An arginine on a helix of glucosamine 6-phosphate N-acetyltransferase offers a binder two things: a charged tip for salt bridges and a long stem to pack against. Beside it lie a hydrophobic patch and the exposed edge of a strand. We approach this site with a 122-residue nanobody, testing each round's substitutions on the best sequence so far, the working design. However plausible they look, all structures and binding effects here are computed, not measured.

Target: MSKRSDTYKVAVIEDLDKRQIIATATLVVELKFIRGCAKCGHIEDVVVDSTYRGLRLGLRVIEALMAAAQELGCYKVILDCSEDNVPFYEKCGLTRKEVQMVKYL

Starting nanobody: QVQLVESGGGLVQAGASLRLSCAASGSTDSIRIFAMGWYRQAPGKQRELVAAIIGPEGTTNYADSVKGRFTISRDRAKNMVYLQMNSLKPEDTAVYYCNFFWEYGGELRASWGQGTQVTVSS

Predicted starting complex, target first:
Amino acid sequence: MSKRSDTYKVAVIEDLDKRQIIATATLVVELKFIRGCAKCGHIEDVVVDSTYRGLRLGLRVIEALMAAAQELGCYKVILDCSEDNVPFYEKCGLTRKEVQMVKYL
Amino acid sequence: QVQLVESGGGLVQAGASLRLSCAASGSTDSIRIFAMGWYRQAPGKQRELVAAIIGPEGTTNYADSVKGRFTISRDRAKNMVYLQMNSLKPEDTAVYYCNFFWEYGGELRASWGQGTQVTVSS
């Protein structure tokens, strides 16, 4: 295994008959110097194929990444989402905490 | 590796009942099924979710058009899922597919059955 596999984990659900990815999400691991190089997980790029909605596939890929984050020793997992998606992530066990600030360069 | 076979389809009159069954067969003790569903596809239309049963607690989800008439159930020990279809209407005519979502070796997968025809005559 390469060292990069400890920094990025991708969870996917593959439909074998249609040979397509139908759900995906990414975990990015950040080392935090403030807490003695503690690990913080970031969930990015959560996508579920609209045809497969209603089966909680988004929840399942988030659960897989939470397990991966725990196995990697992350002390927390964070993400950014729209207001419309807050209830979904609360069902995943996350809580609303901060507001994202962005400057485009 | 996981093969799904539907059964129980047929031709019936409006108001009748049918029970669909779907059996999953797999090769390993590492298989864990985390969701099971029934989809249907009428000629010229997109495949749509009819009913699903999700997670170890067995949470169910139904299309609005079948609520109160259809019931999904499962037998986890036998890797089987069932769809009890009551009060059938001509609009329920379609090919019905079962669909399993499963984990093997840390990887998440989905598989479809070949489909079973349900025809409801008026």
């Amino acid at each position: 295994m390469s060292k990069r596999s400890d920094t990025y984990k991708v969870a996917v659900i593959e439909d074998l008959d249609k040979r397509q990815i139908i759900a995906t999400a990414t975990l990015v691991v950040e080392l935090k110097f403030i807490r003695g190089c503690a690990k913080c997980g970031h969930i990015e790029d959560v996508v579920v194929d609209s045809t497969y909605r209603g089966l909680r596939l988004g929840l399942r890929v988030i659960e897989a990444l939470m397990a991966a984050a725990q196995e990697l020793g992350c002390y927390k997992v964070i993400l950014d989402c729209s207001e419309d998606n807050v209830p979904f992530y609360e069902k995943c066990g996350l809580t609303r905490k901060e507001v994202q600030m962005v400057k485009y360069l | 590796q996981v093969q799904l076979v539907e059964s129980g389809g047929g031709l019936v009159q409006a108001g009748a009942s049918l029970r669909l069954s779907c059996a999953a067969s797999g090769s390993t003790d590492s298989i864990r099924i985390f969701a099971m569903g029934w989809y249907r596809q009428a000629p010229g239309k997109q495949r749509e979710l009819v009913a699903a049963i999700i997670g170890p607690e067995g949470t169910t989800n139904y299309a609005d058009s079948v609520k109160g008439r259809f019931t999904i159930s499962r037998d986890r020990a036998k890797n089987m899922v069932y769809l009890q279809m009551n009060s059938l209407k001509p609009e329920d005519t379609a090919v019905y597919y079962c669909n399993f979502f499963w984990e093997y070796g840390g990887e998440l997968r989905a598989s479809w059955g070949q489909g079973t025809q349900v025809t409801v005559s008026s």

Numbering runs sequentially along each chain and follows no antibody scheme. The arginine is target R60. At the start, the nanobody's CDR3 loop pairs its backbone with target E14 and L16, while CDR2 rests against target L55 and R56.

## Round 1: Position 101

Binding after F101->M is predicted to be far weaker. The original CDR3 phenylalanine lies against target I22, Y52, L55 and L57, and with methionine the nanobody has no reliable placement. At this stage, the patch may depend on the shape of that ring.

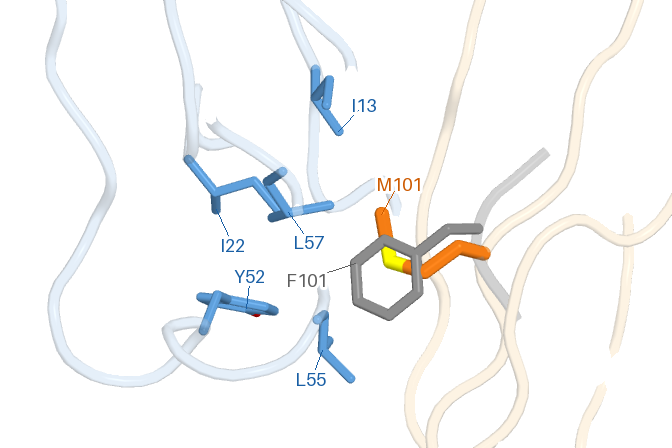
F101->M near target I22, Y52, L55 and L57, with the old side chain gray, the new one orange and target residues blue. In every panel, a dashed line is a polar contact in that particular model; the description keeps to bonds found in a majority of the models.

## Round 2: Four CDR3 positions

The predicted grip of the F101->L, L108->V, R109->K, A110->H variant loosens sharply. Beyond removing the ring at 101, this alters the residues that contact target I13 and R60, form a salt bridge with E14 and pair with the target's backbone. No convincing complex emerges, and no single substitution can be blamed.

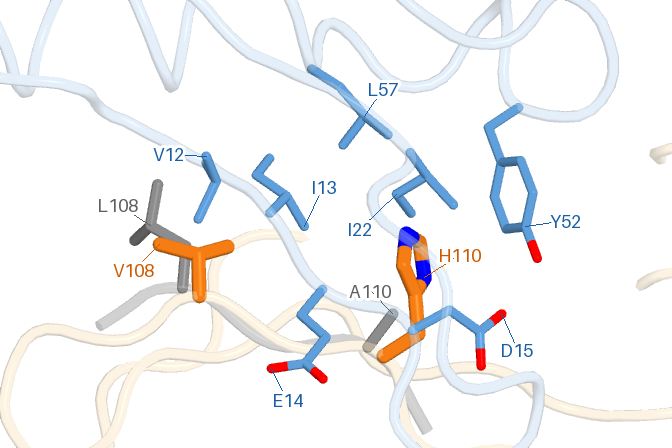
L108->V and A110->H, overlaid on the earlier pose, near target I13, E14, D15 and Y52.

## Round 3: Position 33

Next comes the nanobody carrying I33->R, which is predicted to bind far less well than the working design. This CDR1 isoleucine makes no lasting contact with the target, yet the variant cannot be placed with confidence. The contacts offer no explanation, though arginine might disturb the loop's shape.

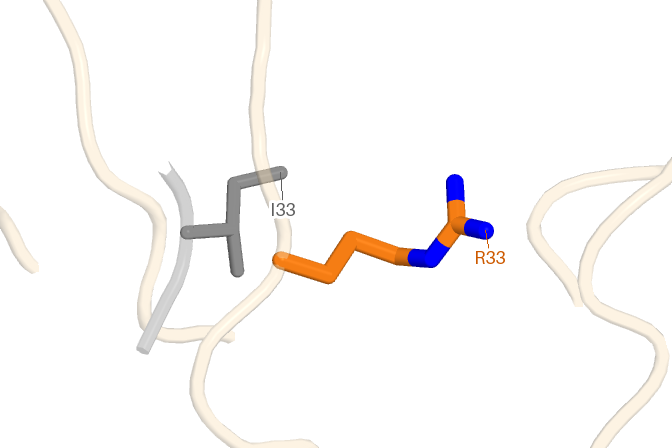
I33->R, with no target residue near enough to draw.

## Round 4: Positions 32 and 108

R32->D and L108->M leave the nanobody a stronger predicted binder. In CDR1, a positive charge close to target R60 becomes a negative one that forms a salt bridge with it. In CDR3, methionine keeps leucine's contacts and also reaches target V12 and V61, while binder A110 slips off target D15. Either substitution could account for the gain, and both enter the working design.

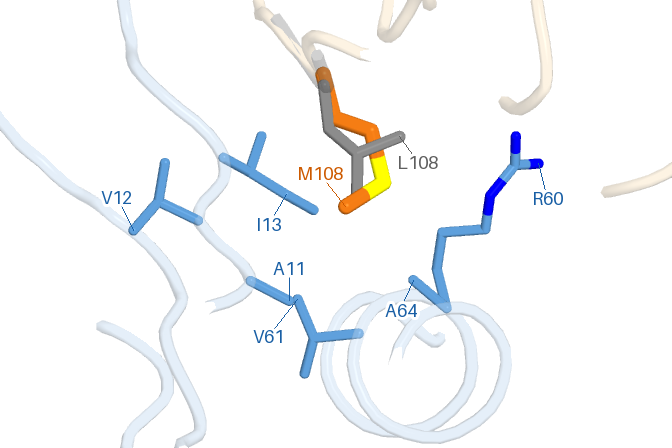
L108->M among target V12, I13, R60 and V61.

## Round 5: Two phenylalanines

Applied to the working design, F34->I and F101->L strongly disfavor predicted binding. F34 in CDR1 rests on target I13 and R60, and F101 covers the hydrophobic patch. With both rings replaced, the binding mode becomes uncertain, suggesting that hydrophobicity alone is not enough.

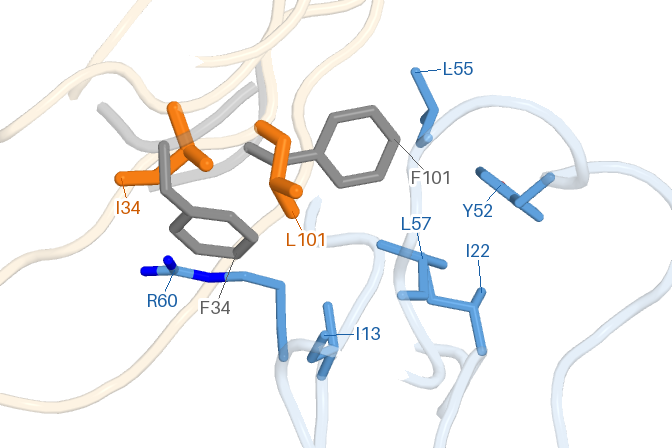
F34->I and F101->L near target I13, Y52, L55 and R60.

## Round 6: All three CDRs

With A35->Y, I54->D, N99->G and F101->W installed, the nanobody is expected to be a much inferior binder. Binder A35 and N99 only graze target L55 and Y52, respectively, while I54 leans on target L55 and R56. The variant has no dependable pose. Crowding by the larger rings or a charge beside L55 could be responsible.

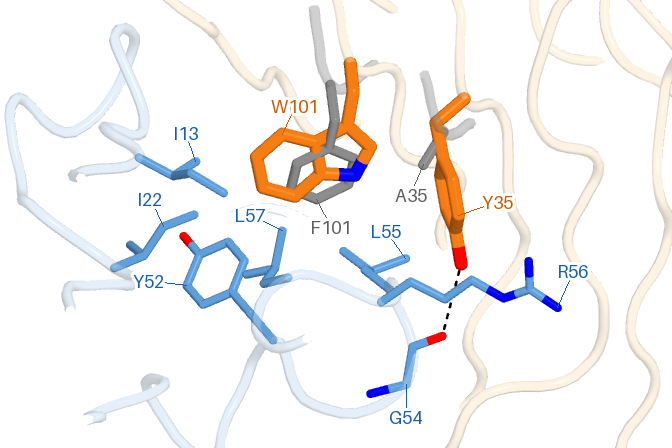
F101->W and A35->Y near target I22, Y52, L55 and L57.

## Round 7: Position 102

Computed binding after W102->Y is stronger, and the substitution is kept. The CDR3 tryptophan sits against target L16, whereas the smaller, more polar tyrosine only brushes it. The contacts do not explain this gain.

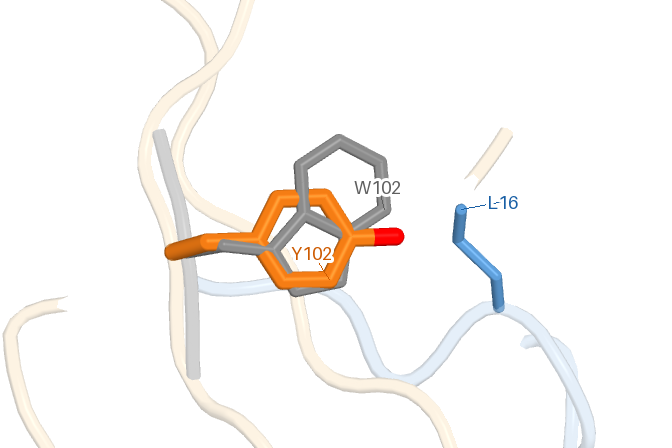
W102->Y beside target L16.

## Round 8: Positions 56 and 110

The modelled grip of the P56->E, A110->L variant tightens. Position 56 in CDR2 has no stable target contact before or after. Leucine at 110 keeps the backbone hydrogen bonds to target E14 and L16 and nestles against D15, I22 and Y52, plausibly filling space that alanine leaves empty.

The surrounding interface shifts too. Binder Y39 gains hydrogen bonds to the backbone of target Y52 and R53, and binder A35 meets target L55, while binder F34, L49 and A52 lose some packing. Leucine looks the likelier contributor but is not tested alone. Both substitutions carry forward.

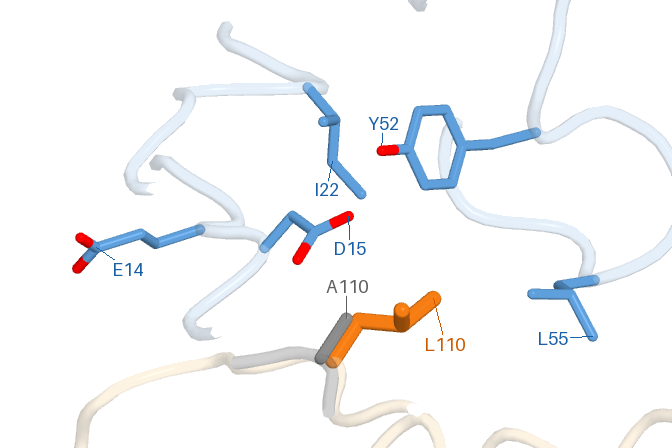
A110->L near target E14, D15, I22 and Y52.

## Round 9: Phenylalanine at 110

Now take the nanobody carrying L110->F, which falls far short of the working design in predicted binding. The ring keeps leucine's contacts and adds target L55, but binder E103 loses its salt bridge to target R60. Extra bulk may displace the loop, so a new contact need not be a net gain.

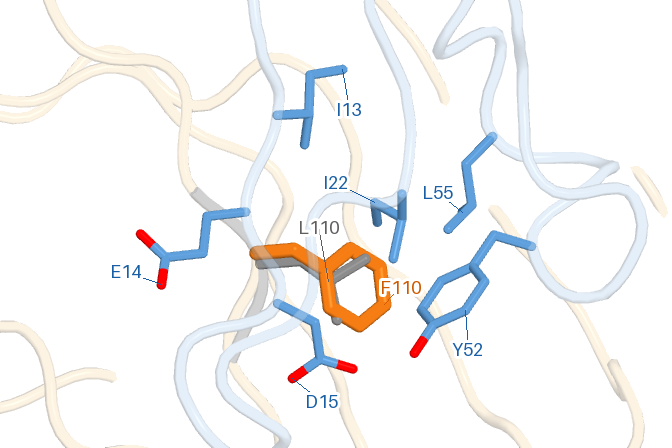
L110->F near target D15, I22, Y52 and L55.

## Round 10: Three glutamines and an isoleucine

F34->Q, A52->I, I54->Q and E103->Q leave a much weaker predicted binder. In CDR2, I52 meets target L55, and Q54 hydrogen-bonds to target R60 and the backbone of G54. However, R60 loses its ring partner at 34 and its salt bridge from 103, and binder A35 and Y39 come off target L55. The new contacts apparently cannot repay those losses.

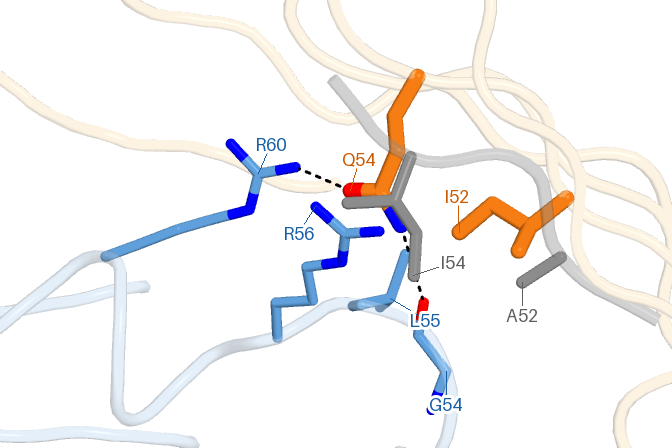
I54->Q and A52->I near target G54, L55, R56 and R60.

## Round 11: Positions 59 and 108

Applied together, T59->W and M108->Y are predicted to disfavor binding. Tryptophan in CDR2 lies against target R56 as threonine does, and tyrosine trades contact with target V61 for A64. Binder E103 loses its bridge to target R60, and binder Y39 its hydrogen bond to target Y52, hinting that the larger side chains strain the fit.

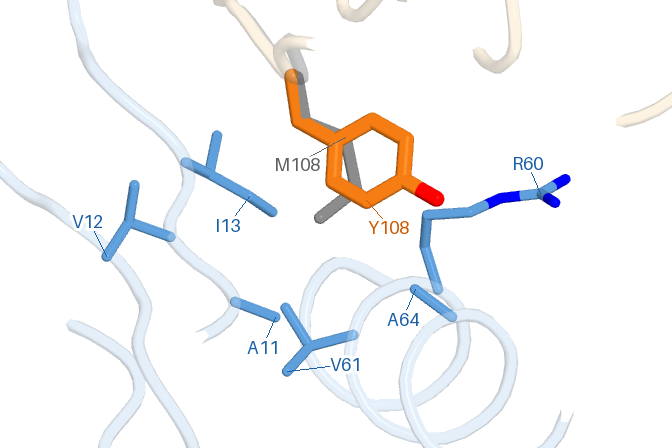
M108->Y near target I13, R60, V61 and A64.

## Round 12: CDR2 and CDR3

With E57->R, F101->A, Y104->R and R109->V installed, the nanobody is predicted to be a superior binder, and all four are kept. Neither new arginine holds a steady contact, and the residues they replace make little or none. Valine preserves the contact with target L16, and binder F34 regains target I13.

Alanine at 101 only skims target L57, so why is the ring now dispensable? Going into this round, F101 lies against target I13, L57 and R60, while binder L110 covers its former partners I22 and Y52. Leucine may have taken over its job. That would explain the tolerance, but the source of the gain remains unclear.

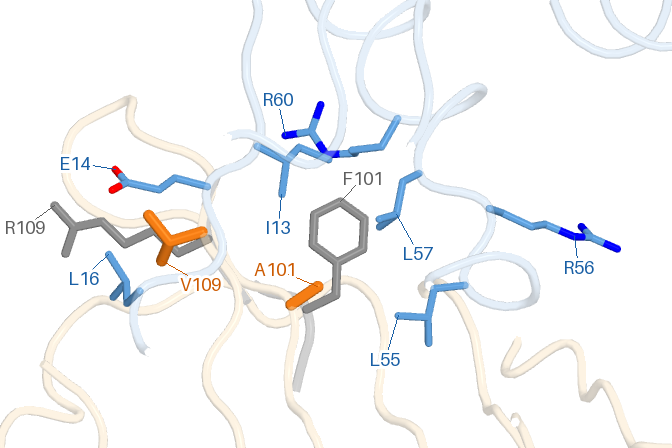
F101->A and R109->V near target I13, L16, L57 and R60.

## Round 13: Positions 99 and 110

Binding after N99->G and L110->E is computed to be far weaker, with no trustworthy pose. Binder N99 has only marginal contact with target L55, but L110 sits against target D15, I22 and Y52. Glutamate would bring negative charge to a largely hydrophobic spot beside an aspartate, and glycine may loosen CDR3.

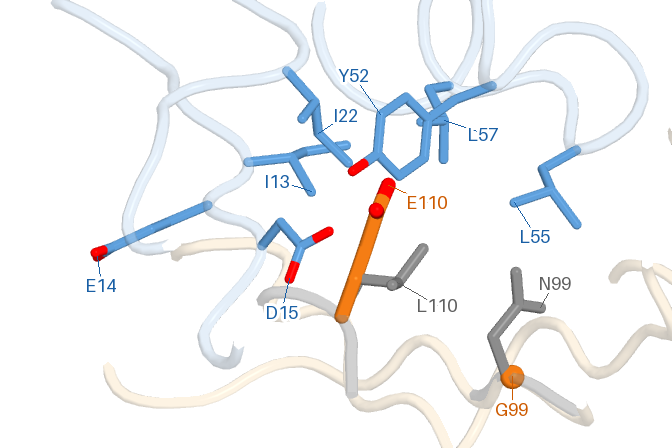
L110->E and N99->G, overlaid on the earlier pose, near target D15, I22, Y52 and L55.

## Round 14: Positions 101 and 108

The expected grip of the A101->P, M108->N variant loosens greatly, and its placement is unresolved. Short, polar asparagine probably cannot replace methionine against target I13, R60, V61 and A64. Binder A101 has little contact to lose, but proline could distort the backbone.

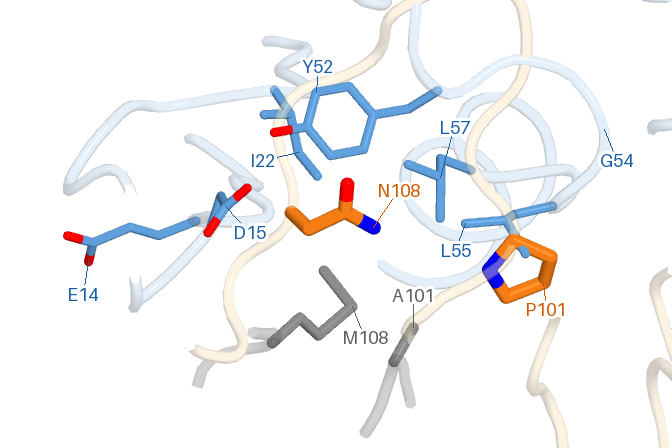
M108->N and A101->P, overlaid on the earlier pose, with target E14, Y52, L55 and L57.

## Round 15: Tryptophan at 110

The nanobody carrying L110->W greatly underperforms the working design in predicted binding. Leucine fits against target D15, I22 and Y52, whereas tryptophan yields no well-defined complex. Together with the phenylalanine result, this suggests a size limit.

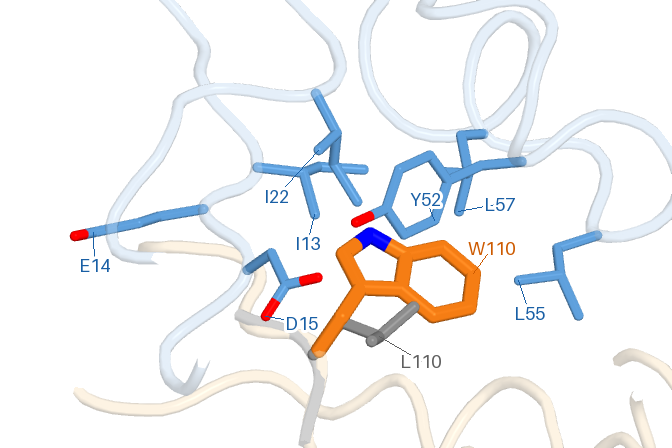
L110->W, overlaid on the earlier pose, near target D15, I22 and Y52.

## Round 16: Positions 103 and 110

E103->N and L110->Y leave the nanobody a far weaker predicted binder. Asparagine removes the charge that pairs with target R60, and tyrosine puts another ring where leucine meets target I22 and Y52. Either could explain why the variant finds no settled position.

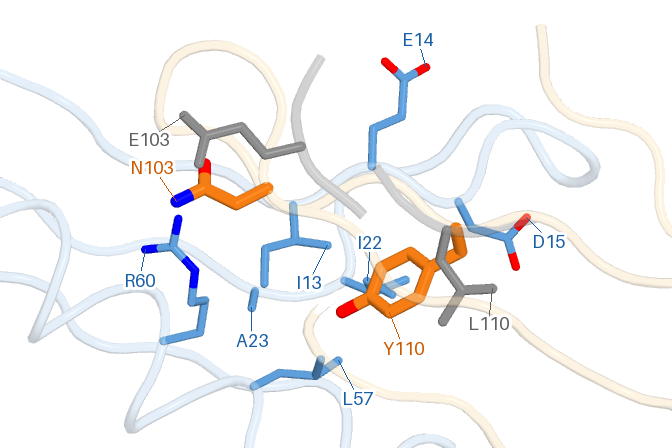
L110->Y and E103->N, overlaid on the earlier pose, near target E14, D15, I22 and R60.

## Round 17: Position 59

Applied to the working design, T59->D is roughly neutral for predicted binding and is not kept. Packing against target R56 gives way to a salt bridge, and binder L49 regains target G54. The cost of stripping water from the charges may cancel their attraction.

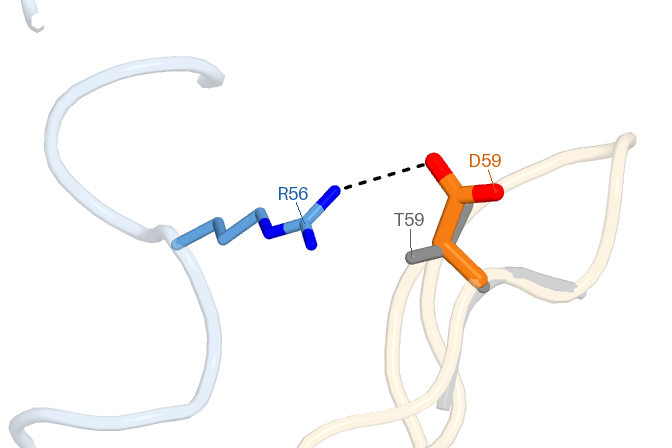
T59->D beside target R56.

## What this target wants

The best design is the one from round 12, predicted to bind far better than the start. It carries R32->D, P56->E, E57->R, F101->A, W102->Y, Y104->R, L108->M, R109->V and A110->L.

Final nanobody: QVQLVESGGGLVQAGASLRLSCAASGSTDSIDIFAMGWYRQAPGKQRELVAAIIGERGTTNYADSVKGRFTISRDRAKNMVYLQMNSLKPEDTAVYYCNFAYERGGEMVLSWGQGTQVTVSS

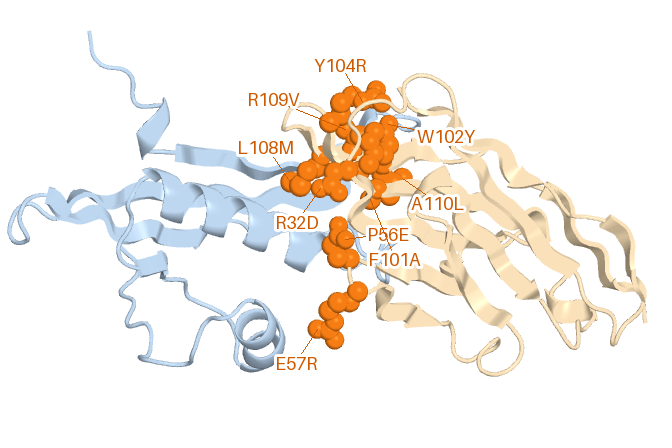
The final complex, with the target pale blue, the binder pale orange and side chains that differ from the start as orange spheres.

The predictions favor a CDR3 whose backbone pairs with target E14 and L16, supported by hydrophobic side chains of moderate size. Flexible methionine at binder position 108 spans target I13 and the helix, and leucine at 110 fits against target I22 and Y52. With that leucine present, a design can do well with only alanine at 101. At 102, tyrosine is preferred to tryptophan.

For target R60, the predictions favor a ring at binder position 34 and an acid at 103; the salt bridge from binder D32 is not among the final contacts. Binder A35, Y39 and I54 give target L55 nonpolar cover, while binder Y39, N61 and W112 supply hydrogen bonds to the target's loops.

The predictions argue against aromatic side chains at 110 and against arginine at 33. Less directly, since the evidence comes from combined substitutions, they also disfavor an acid at 110, polar replacements at 34, 54 or 108, and removing the charge at 103 that pairs with target R60.